# Designing a Minibinder Against a MarR Family Regulator

The target is a MarR family transcriptional regulator from Weissella, possibly a single domain of the full protein. Proteins of this family typically bind DNA as dimers and control bacterial genes.

Target sequence: MAASEEASFEQINEALVNVFNNVVWIEEASLRESKFNDITIKDMHTIAAISMYETRTASQVAEMVHLTPSAMTSVIDKLVKKGYVERHRDDNDRRVVHLALTHNGRTVFRAHEAFHRGMAHSLFDSLSDDETEAVKKAVLNLQEYLHELIQF

The binder is a 94-residue minibinder.

Starting binder sequence: SEEKQEEIKKLMEELLEVGKDRGDPAMNQLKPVGRPGLSTSSKIAQLEGAEKFLEEEIADEDTSEKDKEVLRKQLELVREMLEIARKMKEEEEQ

Predicted starting complex, target first:
């Protein structure tokens, strides 16, 4: 009984590792084969954190992707030069600078969203309502655990 | 069925040919849908993601009319593939 539970846990653990590795590989291959092959997977995740639907500052994005302010400035400068990101000063407070995506940045964002939406939907495929709720809870538990670790 | 999978393969080839000059990552990611080894459920998930991508690209004001012509044709092909894949899934569930 305990050994069977340990084997099941090991299977889940191995699957999680493979999921992370495979997501990275697929996204890197997708960029490499595209017209957006001048950006990295890390750049794509920065573009995703900026979002085409939100109004975020460089500081807010840096927090989301776990970069120092100086590192984020360097990343944003690169993405602006490459034509994916724009800076806009706030109309009401010129000390505030918001980030926005260009058309190319929005296309990259949409491609990222399409992949992750498909992956999230596949997670719930053929599950009952009760099974779906249990999986959702497990995913949110993992998210909270990782969030706590990041704060150190 | 084998016949439906061959239909999807032909539609996928046409989709990639129509958009060959755009180099969209979302369309390149769709390539496995043309292969028989990908499950029907995974085909549907991939195609639904591509449909959303194409709809949003077409709706973007900065997308040129020339590009929109290509995207609309790709969207039509994705929707045809979705119809076929959904029929395949219904057949598998019977």
């Amino acid at each position: 009984m305990a050994a069977s539970e340990e084997a099941s846990f090991e299977q889940i653990n191995e699957a999680l590792v493979n999921v992370f590795n495979n997501v990275v590989w697929i996204e890197e291959a997708s960029l490499r084969e595209s017209k957006f092959n001048d950006i990295t997977i890390k750049d794509m995740h920065t573009i995703a954190a900026i979002s085409m639907y939100e109004t975020r500052t460089a500081s807010q994005v840096a927090e989301m992707v776990h970069l120092t302010p100086s590192a984020m400035t360097s990343v944003i400068d690169k993405l602006v030069k490459k034509g994916y990101v724009e800076r806009h000063r706030d109309d009401n407070d010129r000390r505030v600078v918001h980030l926005a995506l260009t058309h190319n940045g929005r296309t990259v964002f949409r491609a990222h969203e399409a992949f992750h939406r498909g992956m999230a939907h596949s997670l719930f495929d053929s599950l009952s309502d009760d099974e779906t709720e249990a999986v959702k809870k497990a995913v949110l538990n993992l998210q909270e655990y990782l969030h706590e670790l990041i704060q150190f | 069925s084998e016949e439906k999978q061959e239909e999807i393969k032909k539609l996928m080839e046409e989709l990639l040919e129509v958009g060959k000059d755009r180099g969209d990552p979302a369309m390149n990611q769709l390539k496995p849908v043309g292969r028989p080894g990908l499950s029907t459920s995974s085909k549907i998930a991939q195609l639904e993601g591509a449909e959303k991508f194409l709809e949003e690209e077409i709706a973007d004001e900065d997308t040129s009319e020339k590009d929109k012509e290509v995207l609309r044709k790709q969207l039509e092909l994705v929707r045809e593939m979705l119809e076929i894949a959904r029929k395949m899934k219904e057949e598998e569930e019977q």

Every structure here is a computed model, so each effect on binding is a prediction, not a measurement.

The target's site is mostly helical. His103, Arg106, Arg110 and Arg117 make much of it basic, with Lys35 adding charge from a loop. Ala111, Ala114 and Phe115 offer a small nonpolar surface, while Ser30, Glu33, Ser34, Ser122 and Asp125 offer polar partners. In the starting model, the binder's Glu57, Asp60 and Asp62 face the basic residues, Phe53 packs against Thr107, Arg110 and Ala111, and Gln29 hydrogen-bonds with Ser30.

Each round changes the baseline, meaning the best design so far.

## 1. A45H

Problem: The binder's Ala45, on helix 3, sits at the edge of contact with the target's Gly118. Characterise the predicted binding outcome of A45H.

Solution: Improved binding is predicted, and A45H joins the baseline. His45 packs against the target's His121, Ser122 and Asp125 and hydrogen-bonds with Asp125, although the binder's Ser41 loses its own bond to Asp125. The likely reason is that a larger, polar side chain reaches partners that alanine cannot.

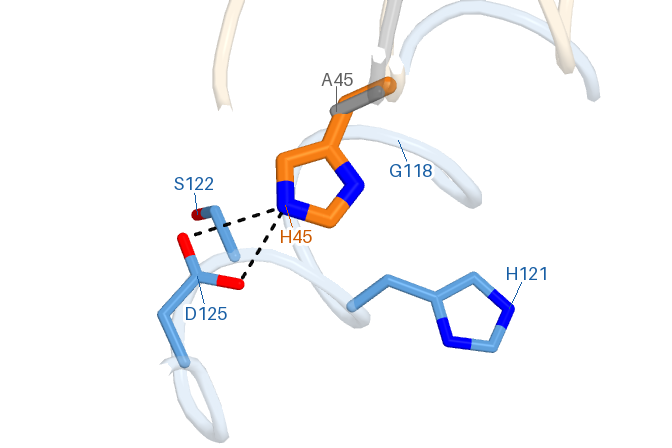
Close-up of A45H, with the old side chain in gray, the new one in orange and the target's Gly118, His121, Ser122 and Asp125 in blue. In every panel, a dashed line is a polar contact in that particular model; some don't hold up in repeat predictions, and the text doesn't count them.

## 2. H45Y

Problem: The binder's His45 now packs on the target's His121, Ser122 and Asp125, with a hydrogen bond to Asp125. Suppose H45Y were present. Would this binder be predicted to become a poorer binder of the target?

Solution: Yes, a poorer one by prediction, so the baseline keeps His45. Tyr45 makes the same contacts, and the binder's Ser41 even regains its hydrogen bond to Asp125. The contacts therefore don't explain the drop.

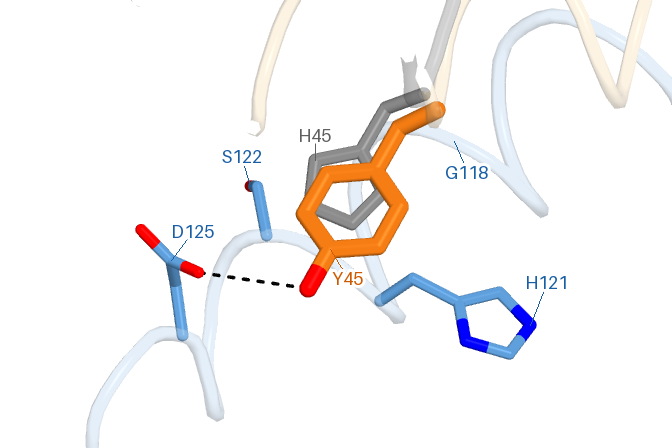
Close-up of H45Y beside the target's Gly118, His121, Ser122 and Asp125.

## 3. A26E

Problem: The binder's Ala26, on helix 2, packs against the target's Ala111. Assess whether the A26E variant is likely to gain or lose affinity for the target.

Solution: Likely neither; predicted affinity roughly holds, and the baseline is unchanged. Glu26 still touches Ala111 and adds Ala114. Alanines give a charged group no partner, which may be why the extra contact brings no clear gain.

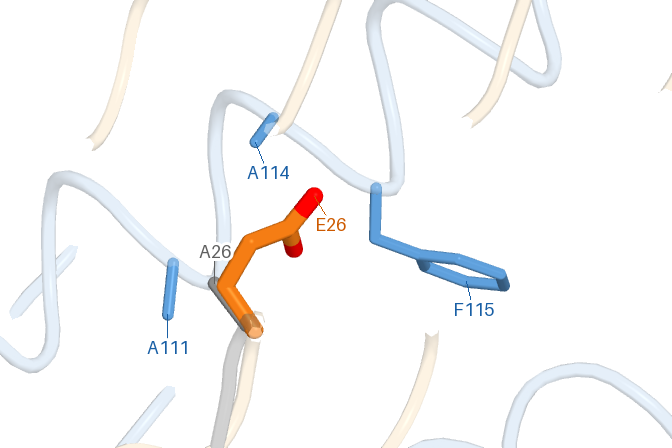
Close-up of A26E beside the target's Ala111, Ala114 and Phe115.

## 4. D60E

Problem: The binder's Asp60, in a loop, forms salt bridges with the target's Arg106 and Arg110 and packs on Arg110. What's the predicted effect of D60E on binding to the target?

Solution: Negative, and strongly so; the baseline keeps Asp60. Glu60 holds both salt bridges but packs on His103 and Arg106 instead. Elsewhere the binder's Glu56 loses a hydrogen bond to the target's Tyr53, while Lys31 gains a salt bridge with Glu33. The longer side chain may fit less well, but these contacts don't fully account for so large a loss.

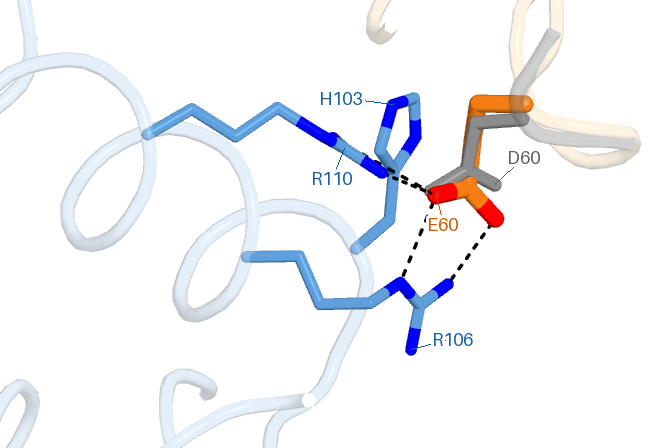
Close-up of D60E beside the target's His103, Arg106 and Arg110.

## 5. P25S

Problem: The binder's Pro25, on helix 2, packs against the target's Ser30, Ser34, Phe36 and Ala111. Identify the predicted impact of P25S on the binding strength of this binder.

Solution: Binding strength is predicted to be about unaffected, and the baseline stays as it is. The smaller Ser25 keeps only the contact with Ser30. The packing it gives up apparently counts for little in the prediction.

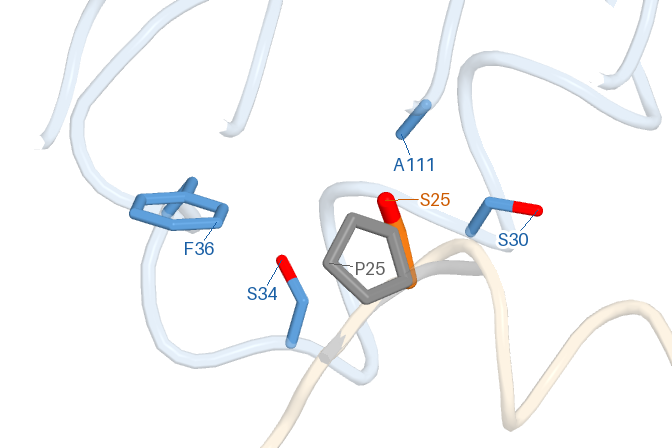
Close-up of P25S beside the target's Ser30, Ser34, Phe36 and Ala111.

## 6. A50G

Problem: The binder's Ala50, on helix 3, has no steady contact with the target. Characterise the predicted binding outcome of A50G.

Solution: Binding is predicted to be essentially unchanged, and the baseline keeps Ala50. Gly50 has no steady target contact either, which probably explains the flat result.

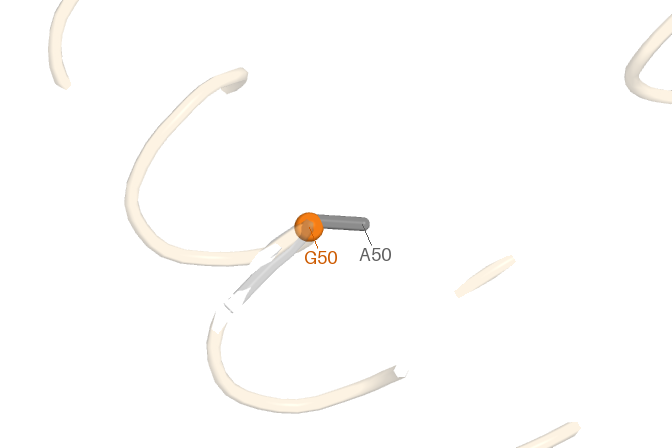
Close-up of A50G, where no target residue is near enough to be drawn.

## 7. E57R

Problem: The binder's Glu57, on helix 3, hydrogen-bonds with the target's His103 and Thr107, packs on Thr107 and forms a salt bridge with Arg110. Suppose E57R were present. Would this binder be predicted to become a poorer binder of the target?

Solution: Yes, a much poorer one by prediction; the baseline keeps Glu57. Arg57 retains only the packing on Thr107. Several contacts elsewhere shift too, including the loss of the binder's Asp60 packing on Arg110. The likely reason is charge: the mutation swaps a partner for Arg110 for a side chain that repels it.

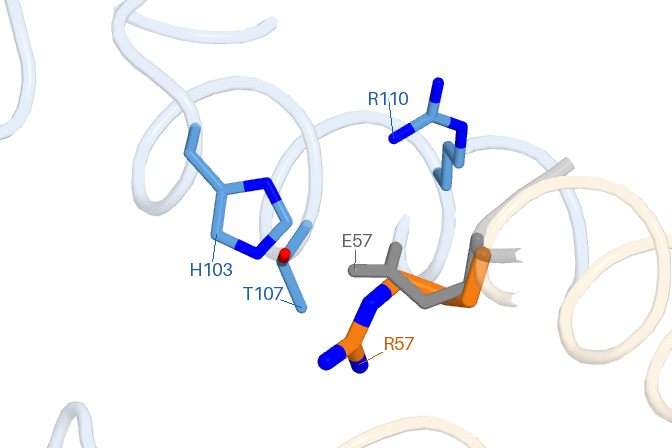
Close-up of E57R beside the target's His103, Thr107 and Arg110.

## 8. T63R

Problem: The binder's Thr63, in a loop, hydrogen-bonds with the target's His103. Assess whether the T63R variant is likely to gain or lose affinity for the target.

Solution: Likely to lose affinity, by a wide predicted margin, so the baseline keeps Thr63. Arg63 gives up His103 for a hydrogen bond to Thr107 and comes close to the target's Lys35. Repulsion between those two positive charges probably contributes.

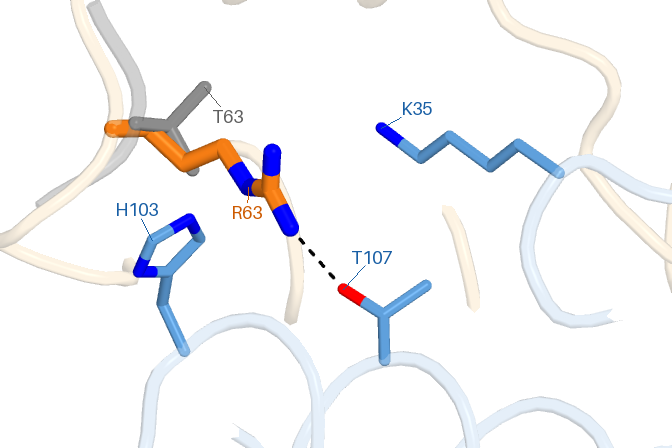
Close-up of T63R beside the target's Lys35, His103 and Thr107.

## 9. K31R

Problem: The binder's Lys31, on helix 2, has only a marginal contact with the target's Glu33. What's the predicted effect of K31R on binding to the target?

Solution: Neutral, more or less, and the baseline keeps Lys31. Arg31 forms a salt bridge with Glu33, yet the prediction hardly moves. Both side chains are positive, so the change in attraction may be small.

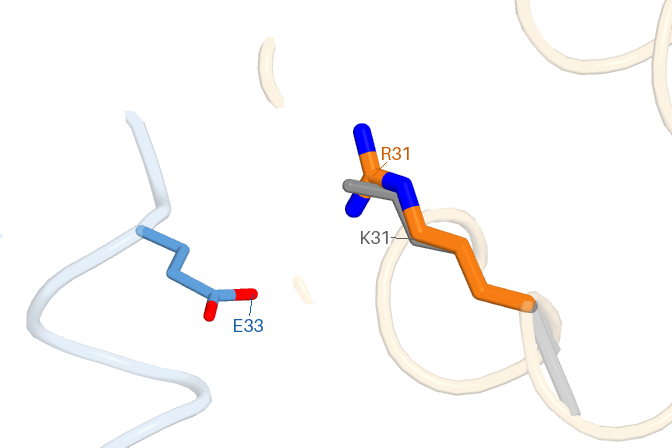
Close-up of K31R beside the target's Glu33.

## 10. G23N

Problem: The binder's Gly23, in a loop, makes a backbone-to-backbone hydrogen bond with the target's Lys35. Identify the predicted impact of G23N on the binding strength of this binder.

Solution: Binding strength is predicted to increase, and G23N joins A45H in the baseline. Asn23 keeps the bond to Lys35, packs on Ser34, and its side chain hydrogen-bonds to the backbone of Glu33. The binder's Asn28 loses its own bond to that backbone. The gain probably comes from a polar side chain where glycine has none.

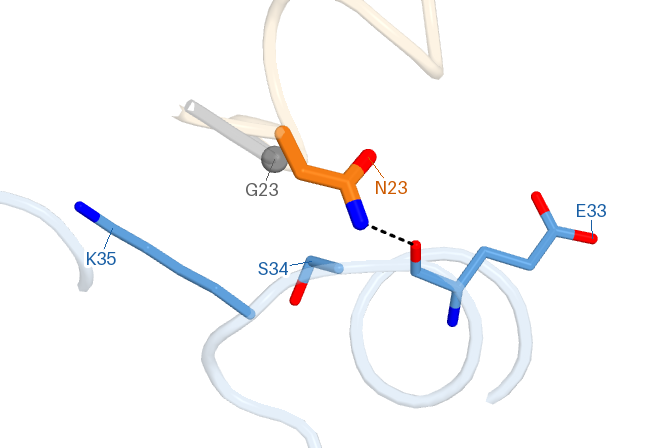
Close-up of G23N beside the target's Glu33, Ser34 and Lys35.

## 11. A26Y

Problem: The binder's Ala26 still packs against the target's Ala111. Characterise the predicted binding outcome of A26Y.

Solution: Binding is predicted to be about unchanged, and the baseline keeps Ala26. Tyr26 reaches Ala111, Ala114 and Phe115, while the neighbouring Pro25 trades its packing on the target's Ser30 for a backbone hydrogen bond. The added aromatic contact may be offset by such small shifts.

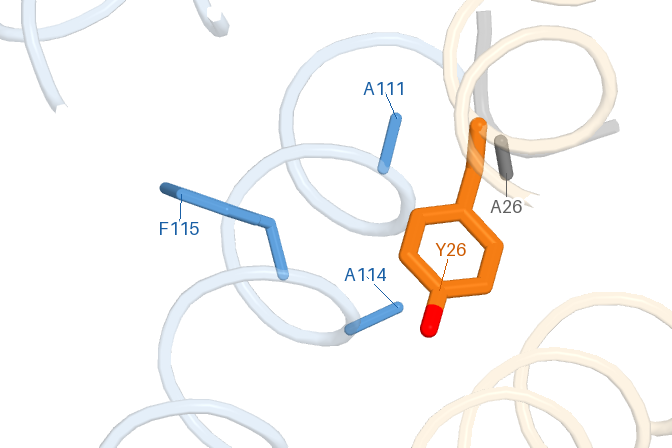
Close-up of A26Y beside the target's Ala111, Ala114 and Phe115.

## 12. G49S

Problem: The binder's Gly49, on helix 3, just reaches the target's Ala114. Suppose G49S were present. Would this binder be predicted to become a poorer binder of the target?

Solution: No, a better one by prediction, and G49S joins the baseline. Ser49 packs on Ala114, and its side chain hydrogen-bonds to that residue's backbone. It also hydrogen-bonds with Arg117, through its backbone as well. The binder's Glu56 loses its bond to the target's Tyr53. A small hydroxyl group likely adds polar contacts without demanding much room.

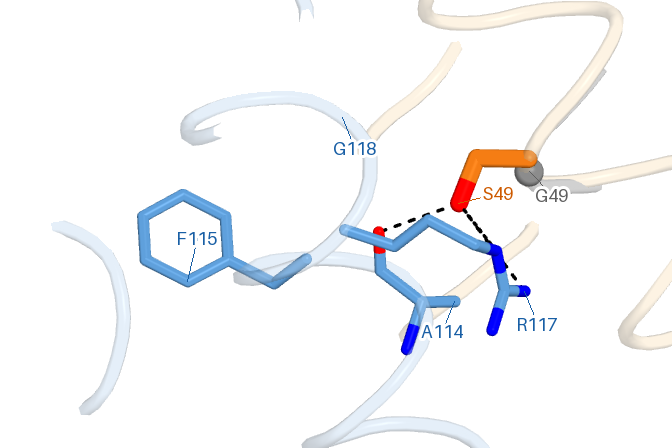
Close-up of G49S beside the target's Ala114, Phe115, Arg117 and Gly118.

## 13. E83K

Problem: The binder's Glu83, on helix 4, has no steady contact with the target. Assess whether the E83K variant is likely to gain or lose affinity for the target.

Solution: Likely neither; predicted affinity about holds, and the baseline keeps Glu83. Lys83 finds no steady contact, so even a reversed charge seems to matter little here.

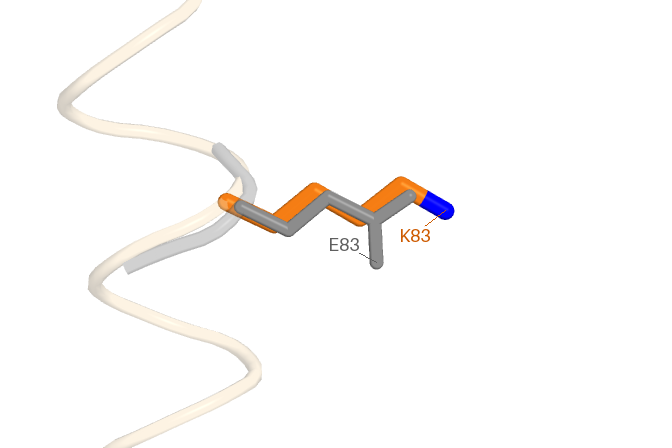
Close-up of E83K, with no target residue close enough to be drawn.

## 14. E80K

Problem: The binder's Glu80, also on helix 4, has no steady target contact. What's the predicted effect of E80K on binding to the target?

Solution: Neutral, or nearly so, and the baseline keeps Glu80. Lys80 makes no steady contact either, which fits the result.

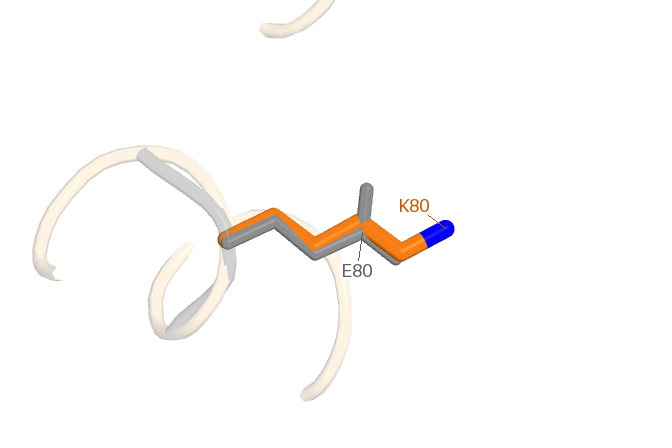
Close-up of E80K, again with no target residue close enough to be drawn.

## 15. A26Y

Problem: This mutation returns, now in a baseline that carries G49S. The binder's Ala26 packs on the target's Ala111 as before. Identify the predicted impact of A26Y on the binding strength of this binder.

Solution: Binding strength is again predicted to be about unaffected, and Ala26 stays. Tyr26 packs on Ala111, Ala114 and Phe115, but the binder's Pro25 loses its packing on Ser30 and Phe53 its packing on Thr107. Those losses may cancel the gain.

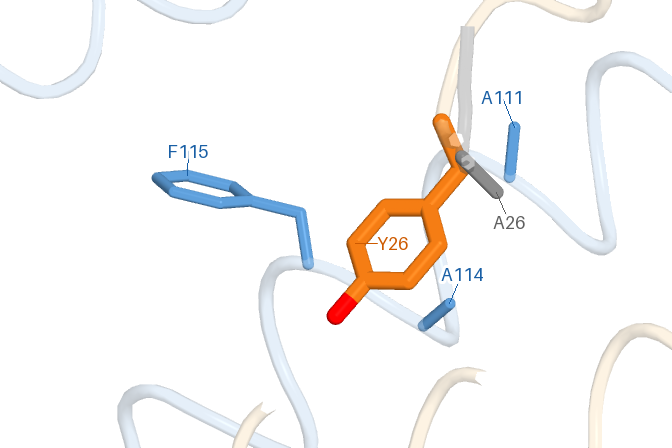
Close-up of A26Y in the later baseline, beside the target's Ala111, Ala114 and Phe115.

## 16. E56K

Problem: The binder's Glu56, on helix 3, lies at the margin of contact with the target's Tyr53 and Arg110. Characterise the predicted binding outcome of E56K.

Solution: Severely impaired binding is predicted, and the baseline keeps Glu56. Lys56 gains a hydrogen bond to Tyr53 and a salt bridge with the target's Glu113. However, the binder's Ser49 loses its hydrogen bonds to Arg117, and Lys52 its packing there. Placing a positive charge near Arg110 is a plausible cause.

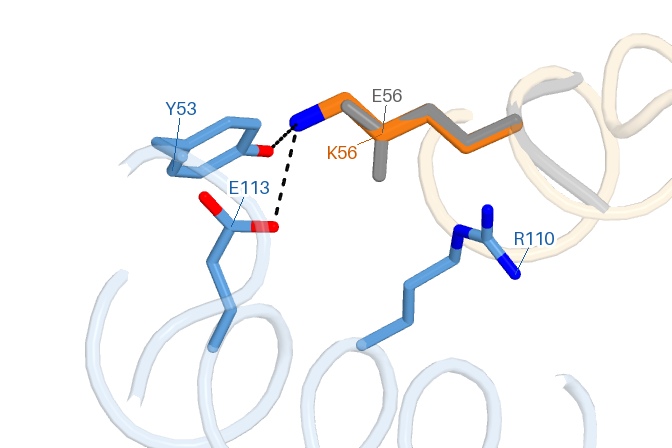
Close-up of E56K beside the target's Tyr53, Arg110 and Glu113.

## The resulting design

The overall best is the baseline with A45H + G23N + G49S, predicted to bind far better than the starting design. Its modelled interface is confident.

Final binder sequence: SEEKQEEIKKLMEELLEVGKDRNDPAMNQLKPVGRPGLSTSSKIHQLESAEKFLEEEIADEDTSEKDKEVLRKQLELVREMLEIARKMKEEEEQ

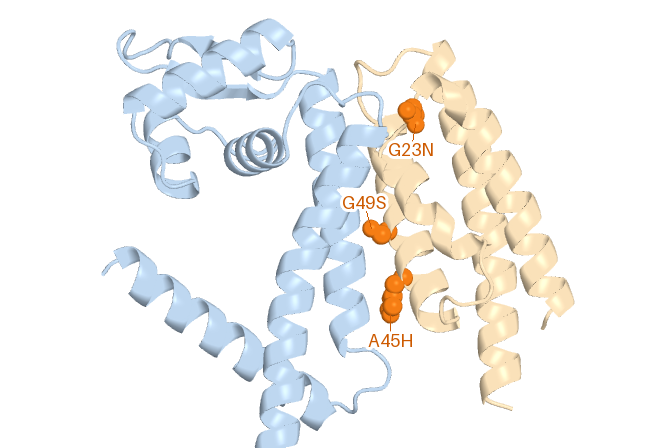
The whole final complex, with the target in pale blue, the binder in pale orange and the side chains that differ from the start as orange spheres.

## What this target wants from a binder

The predictions favor acidic side chains facing the target's basic helix surface. Glutamate at binder position 57 and aspartate at 60 stand out, and the poor result for D60E suggests that size matters there as well as charge. Glutamate at 56 also appears worth keeping, despite its slight contact. Asp62 bridges to Arg106 in the model, but no round tests it.

Small or medium polar side chains suit the edges: asparagine at 23 near Glu33 and Ser34, serine at 49 near Ala114 and Arg117, and histidine at 45 near Asp125. Tyrosine at 45 is predicted to be weaker than histidine for reasons the contacts don't show. Threonine at 63, beside His103, is favored over arginine.

What to avoid, above all, is new positive charge near Arg110 or Lys35: E57R, E56K and T63R are all predicted to be very costly. Positions 25, 26 and 31 tolerate the mutations tried, and 50, 80 and 83 lie out of steady contact, so changes there offer little. Finally, a new contact is no guarantee of a gain, as A26Y and K31R both show.